Client: My target is the antirestriction protein from Marfavirus: MTEEQLAELGYLGYLISHTEDGRVLIEGSSNGIDWLIEEDFGIWWVYEYTSSDTFISVDAFGVFEQAHECARNLR

The starting nanobody is: QLQLVESGGGLVQAGGSLRLSCTASGSTIPMGWFRQGPGKEREFVAVIFTWRGNTYYVDSVKGRFTISRDNAKNTLYLQMNSLKSEDTAVYYCAAKTARLETYWYWGKGTRVTVSS

In silico complex, binder last:
């Protein structure tokens, strides 16, 4: 994912951060559901928050756009 | 404390099959298999998600490997068919928990050697 793409996500209101080892984290909210998208091992992992410090794993995708669409449709 | 114990590795001829098992000692949400070949970095192989049972595979194993889970036994399986020499690796069972952690818990690994 490019810096330009990350900046666009930031303008959309998502929280963009990186882990200490450089993995991208993207957090947002859809339909009242807080979600997390994580890049790891070249895979985009989707999680749904169940509290401020717990979550469930939803799905994984090879491309970010699919993970993003998955997160946007959480309800 | 989560513990992961793999089994089922061994020596097999190309074209053969092996079934790996991994037993988890605690609650896990995604479980998966990773592997590290000689001189290579650890790479993703396959994952299964507990609730929906959906799966995801790296392209190089699609159609040959099948991940499955027996939730009653808290046991993860990897059925490996049509094995190739490039599948030679140490295979690691891995899991995440339902906590705010982005780290995988790793087993010690089980060695698979595919001879030609």

How does it sit on the target?

Consultant: All structures and binding effects described here are computed predictions, not laboratory measurements. Numbering is sequential along each chain, without an antibody scheme.

The nanobody lies across the target's strands and adjoining loops. Binder F49 rests on target W45 and the stretch from S57 to A60, and binder F44, V47 and W104 also gather around W45. Binder Y56 covers target I43 and F61, while binder F34 and W106 meet target F41. Among the polar links, binder K96 forms a salt bridge with target E38 and a hydrogen bond with target Y47.

Client: What does L100H do in the binder?

Consultant: It ranks about level with the start, so leucine stays. Both residues make a backbone hydrogen bond with target D53. Histidine trades contact with target Y49 for F55, and binder A98 gains a backbone bond to F55, with no net benefit.

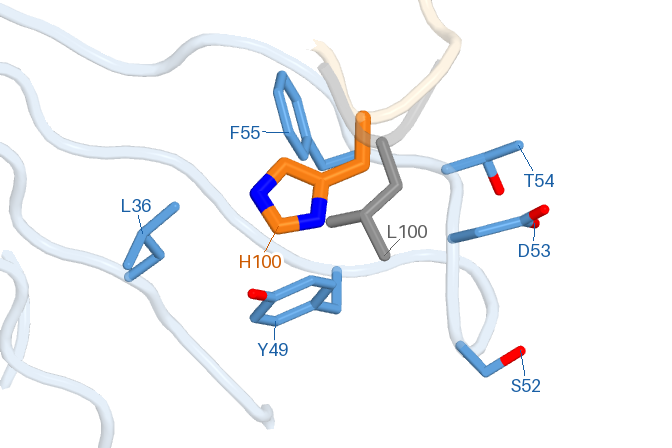
L100H, with the old side chain gray, the new one orange and target residues including Y49, D53 and F55 blue. Each close-up shows one of several predicted models, with close polar atoms joined by dashes; the discussion ignores those that don't recur across predictions.

Client: And Y56H?

Consultant: That scores below the start. Tyrosine lies against target I43 and F61 and hydrogen-bonds to the backbone of G62. With histidine, the binder cannot be placed reliably, perhaps because the smaller ring cannot span those contacts.

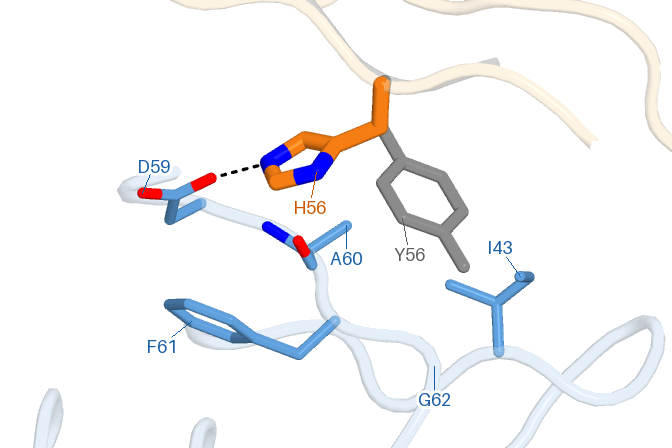
Y56H beside target I43, F61 and G62.

Client: What about L100G?

Consultant: The ranking hardly moves, and the swap is not kept. Glycine gives up leucine's packing against target Y49 and D53 but retains the backbone bond to D53, which suggests the leucine side chain is dispensable.

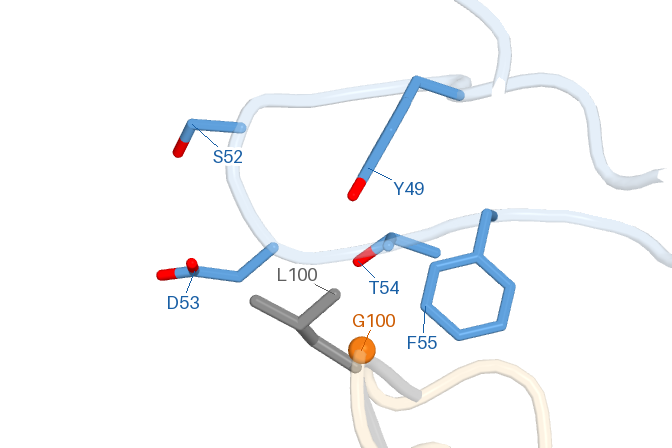
L100G near target Y49 and D53.

Client: How does I29V fare?

Consultant: About the same, so the start remains the best design so far. Isoleucine has no consistent contact, whereas valine meets target I56 and S57. Binder A98 and T102 gain backbone hydrogen bonds to target F55 and R23, while T102 leaves target E38. Added contacts need not raise a design's rank.

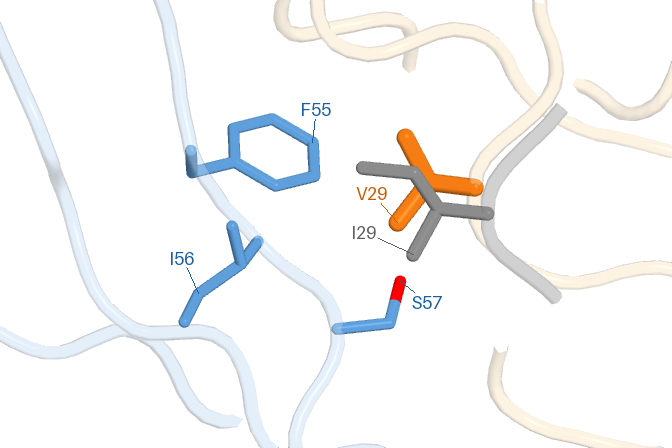
I29V alongside target F55, I56 and S57.

Client: And F49A/A98S?

Consultant: This variant ranks worse, and its placement is uncertain. Alanine removes the ring lying over target W45 and S57 through A60, while binder A98 only grazes target T54 and F55 before the swap. Losing the ring is the likelier cause, but neither swap is isolated.

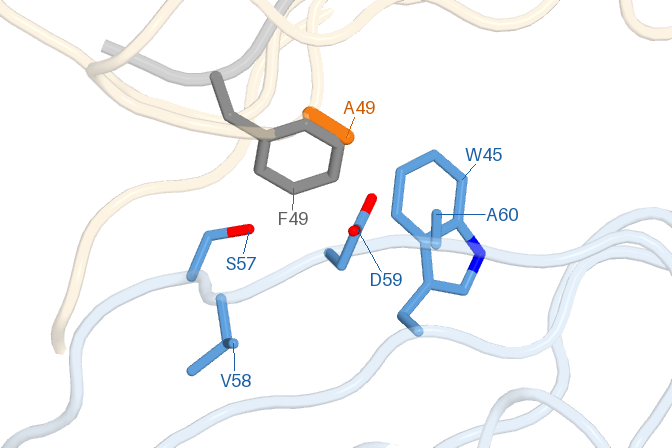
F49A with target W45 and S57 through A60.

Client: What happens with W104M?

Consultant: It scores below the start. Tryptophan hydrogen-bonds to target D40 and leans on target W45; with methionine, no dependable arrangement emerges. Methionine has neither the ring NH nor the flat aromatic face, and either could matter.

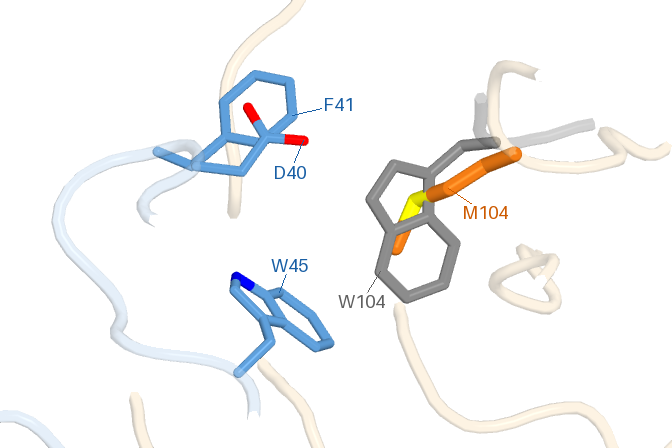
W104M near target D40, F41 and W45.

Client: And Y103N?

Consultant: Its rank is essentially unchanged, so tyrosine stays. A glancing contact with target R23 becomes a hydrogen bond, which may do little more than replace bonds to water.

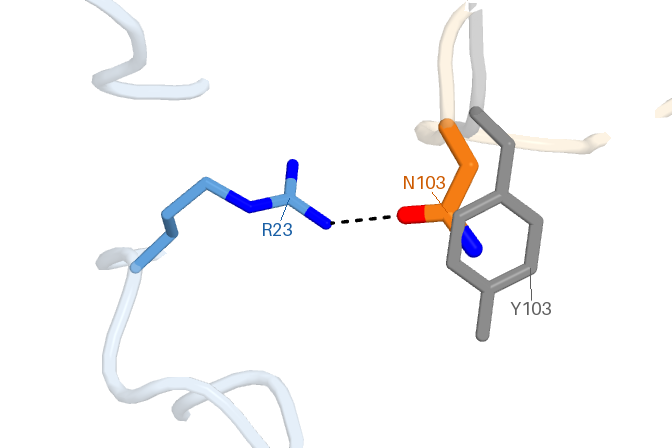
Y103N next to target R23.

Client: How about Y56N?

Consultant: It ranks worse than the start, with no trustworthy placement. Asparagine can form hydrogen bonds, but is probably too short and polar to cover target I43 and F61 while reaching G62 as tyrosine does. That reading also fits histidine.

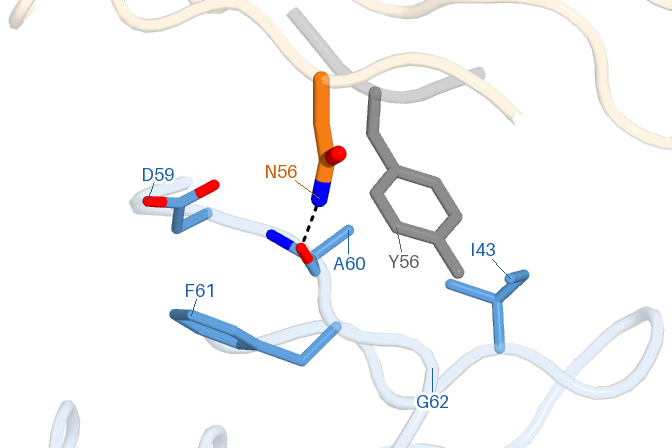
Y56N with target I43, F61 and G62.

Client: What does I29V/R52T give?

Consultant: It scores above the start and becomes the best design so far, carrying both swaps forward. Binder position 29 has no stable contact before or after, and threonine, like arginine, only brushes target V58. Elsewhere, binder M31 and N54 settle against target S57 and D59, respectively. Since I29V alone is neutral, R52T appears to matter, alone or with valine, though its own contacts do not explain why.

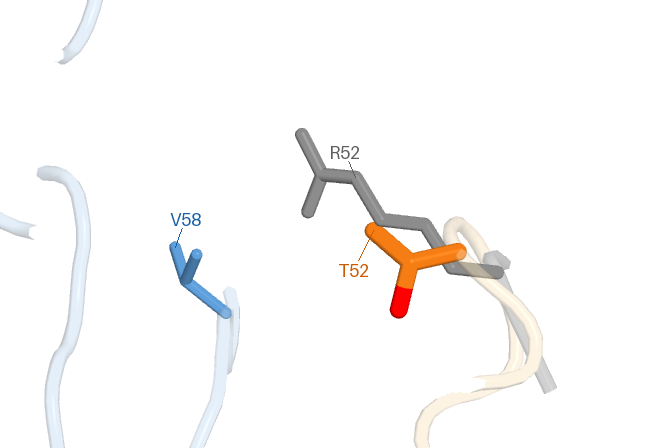
R52T beside target V58.

Client: And F49Y on that design?

Consultant: It ranks far worse, and the binder's position becomes uncertain. Tyrosine adds only a hydroxyl to the ring that sits against target W45 and S57 through A60. The site may lack room for that group, or a partner to bond with it.

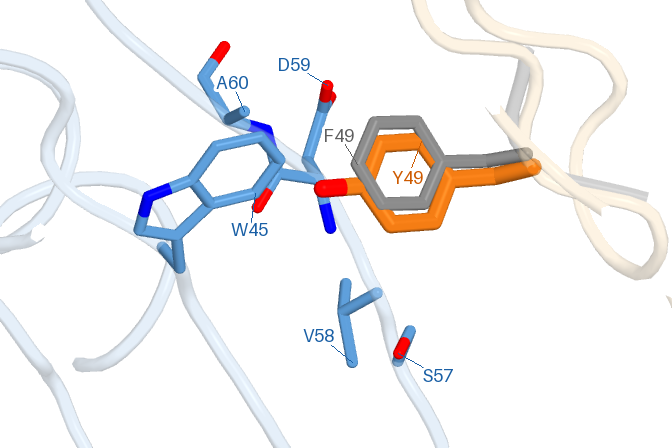
Binder F49Y among target W45 and S57 through A60.

Client: What about P30N?

Consultant: This scores far above the best design so far and takes its place. Proline touches target S57 in the starting design, but no longer does so steadily after I29V/R52T. Asparagine both rests against S57 and hydrogen-bonds to it, plausibly because an amide offers serine a polar partner that proline's ring cannot. Binder V29 also meets S57 as binder M31 leaves it, and binder T52 and N54 gain hydrogen bonds to the backbone of target V58.

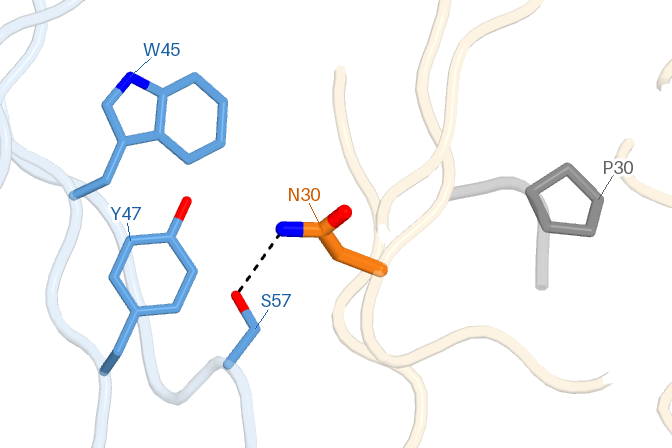
P30N near target W45, Y47 and S57, with the old binder laid onto the new pose.

Client: How does V29E/L100F compare?

Consultant: It comes out about even, so neither swap is kept. Glutamate replaces valine's packing against target I56 and S57 with a hydrogen bond to the S57 backbone. Phenylalanine touches target L36 instead of Y49, keeping the D53 and F55 contacts. Binder T52 and N54 lose their bonds to target V58, so gains and losses may cancel.

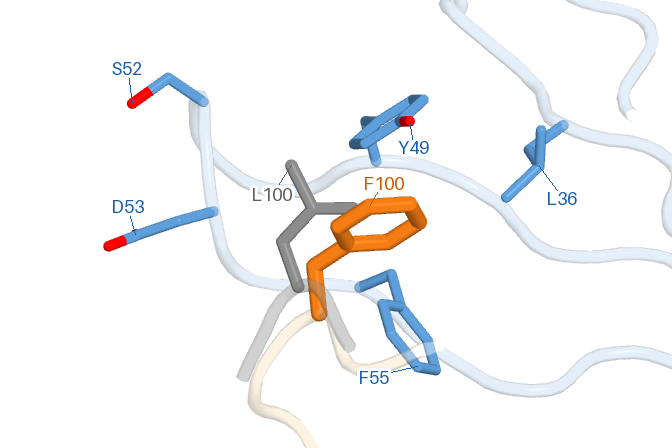
L100F with target L36, Y49, D53 and F55.

Client: And L100N?

Consultant: It ranks better and joins the best design so far. Asparagine preserves leucine's contacts with target Y49, D53 and F55, including the backbone bond to D53, and adds a hydrogen bond to the backbone of target S52. Binder N54 loses its bond to target V58. Since histidine, glycine and the variant with phenylalanine change little, the gain probably reflects that specific link to the target loop more than size or polarity in general.

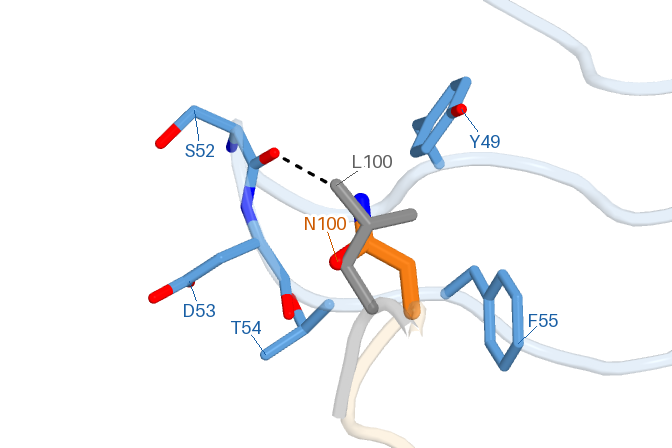
L100N beside target Y49, S52, D53 and F55.

Client: What happens with V29L/F49N?

Consultant: The pair scores far below the best design so far and cannot be positioned with confidence. Leucine enlarges the side chain beside target I56 and S57, while asparagine replaces the ring against target W45. Earlier variants cast suspicion on F49N, but this one cannot separate the swaps.

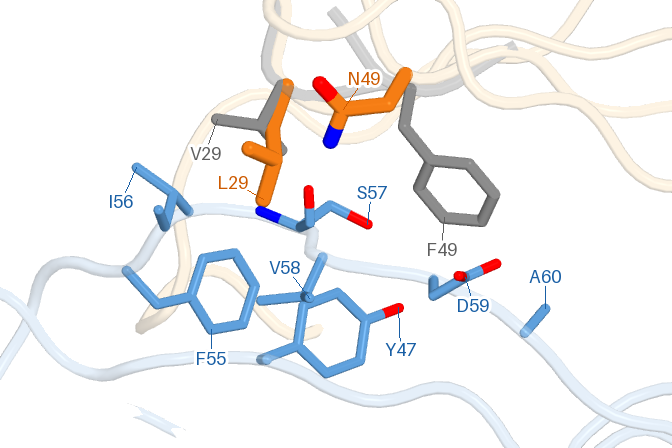
V29L/F49N near target Y47 and F55 through A60, with the variant laid onto the earlier design's pose.

Client: How about E101V?

Consultant: It makes no real difference to the ranking, and glutamate stays. Valine sits against target F55, which glutamate only skims, and binder R99 picks up target T54. These contacts seem to add little.

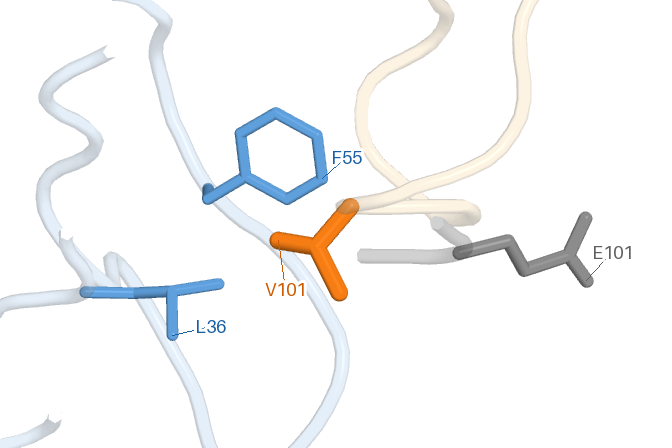
E101V near target L36 and F55.

Client: And F49N by itself?

Consultant: It ranks far worse, with no reliable fit to the target, so this swap suffices for a large drop without V29L. A small polar amide presumably cannot fill the space phenylalanine occupies between target W45 and S57 through A60.

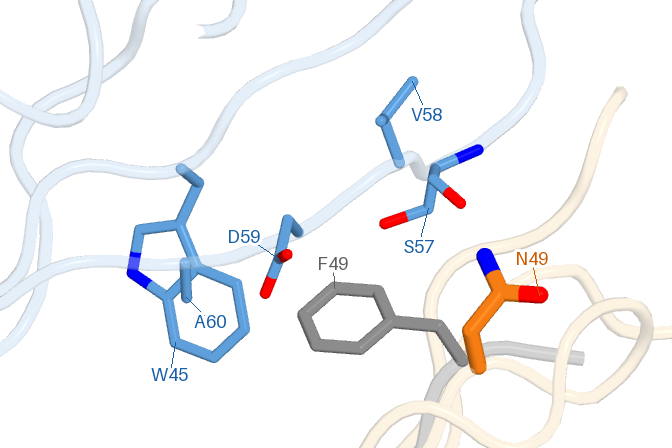
F49N at target W45 and S57 through A60, with the variant laid onto the earlier design's pose.

Client: What does N30D/F49N do?

Consultant: It scores far below the best design so far, leaving the arrangement unresolved. Aspartate puts a charge where asparagine bonds to target S57, and the ring against target W45 is gone. Because F49N alone causes a large drop, the effect of N30D remains unknown.

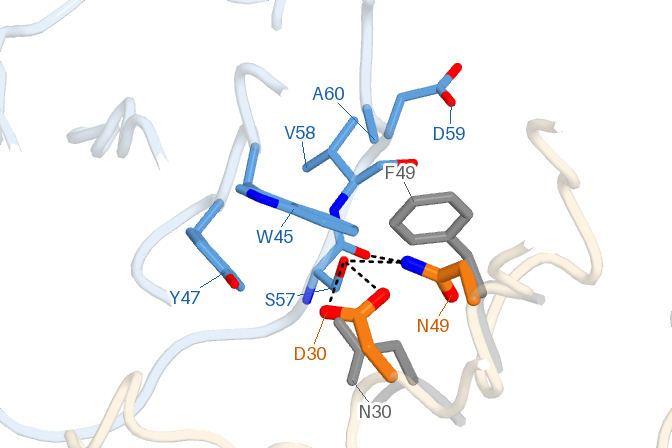
N30D/F49N with target W45, Y47 and S57 through A60.

Client: Which design comes out best overall?

Consultant: The one with I29V/P30N/R52T/L100N, which ranks far better than the start and has a confidently predicted interface: QLQLVESGGGLVQAGGSLRLSCTASGSTVNMGWFRQGPGKEREFVAVIFTWTGNTYYVDSVKGRFTISRDNAKNTLYLQMNSLKSEDTAVYYCAAKTARNETYWYWGKGTRVTVSS

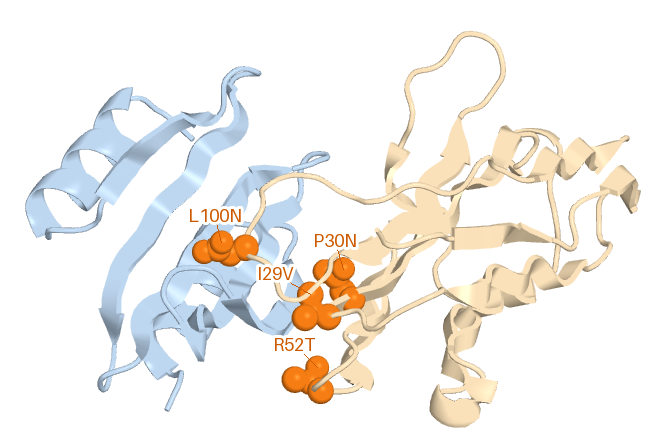
The whole final complex, with the target pale blue, the binder pale orange and the side chains of I29V/P30N/R52T/L100N as orange spheres.

Client: So what does this target want from a binder?

Consultant: The predictions favor an aromatic core with well-placed hydrogen bonds around it. In the binder, that means phenylalanine at 49 against target W45 and S57 through A60, tyrosine at 56 spanning target I43, F61 and G62, and tryptophan at 104 linking target D40 and W45. Binder F34, F44, V47 and W106 supply further nonpolar contact, and binder K96 pairs with target E38, though no variant tests these.

Around that core, they favor asparagine at binder 30, bonding to target S57, and at binder 100, reaching the backbone of target S52 while keeping the backbone link to D53. Binder V29 and T52 are supported as a pair, and binder positions 101 and 103 tolerate the swaps tried.

They argue against shrinking binder F49 or adding a hydroxyl to it, putting smaller polar residues in place of Y56, and replacing W104 with methionine. An extra contact alone is no reason to expect tighter binding, since several variants gain one and rank no better.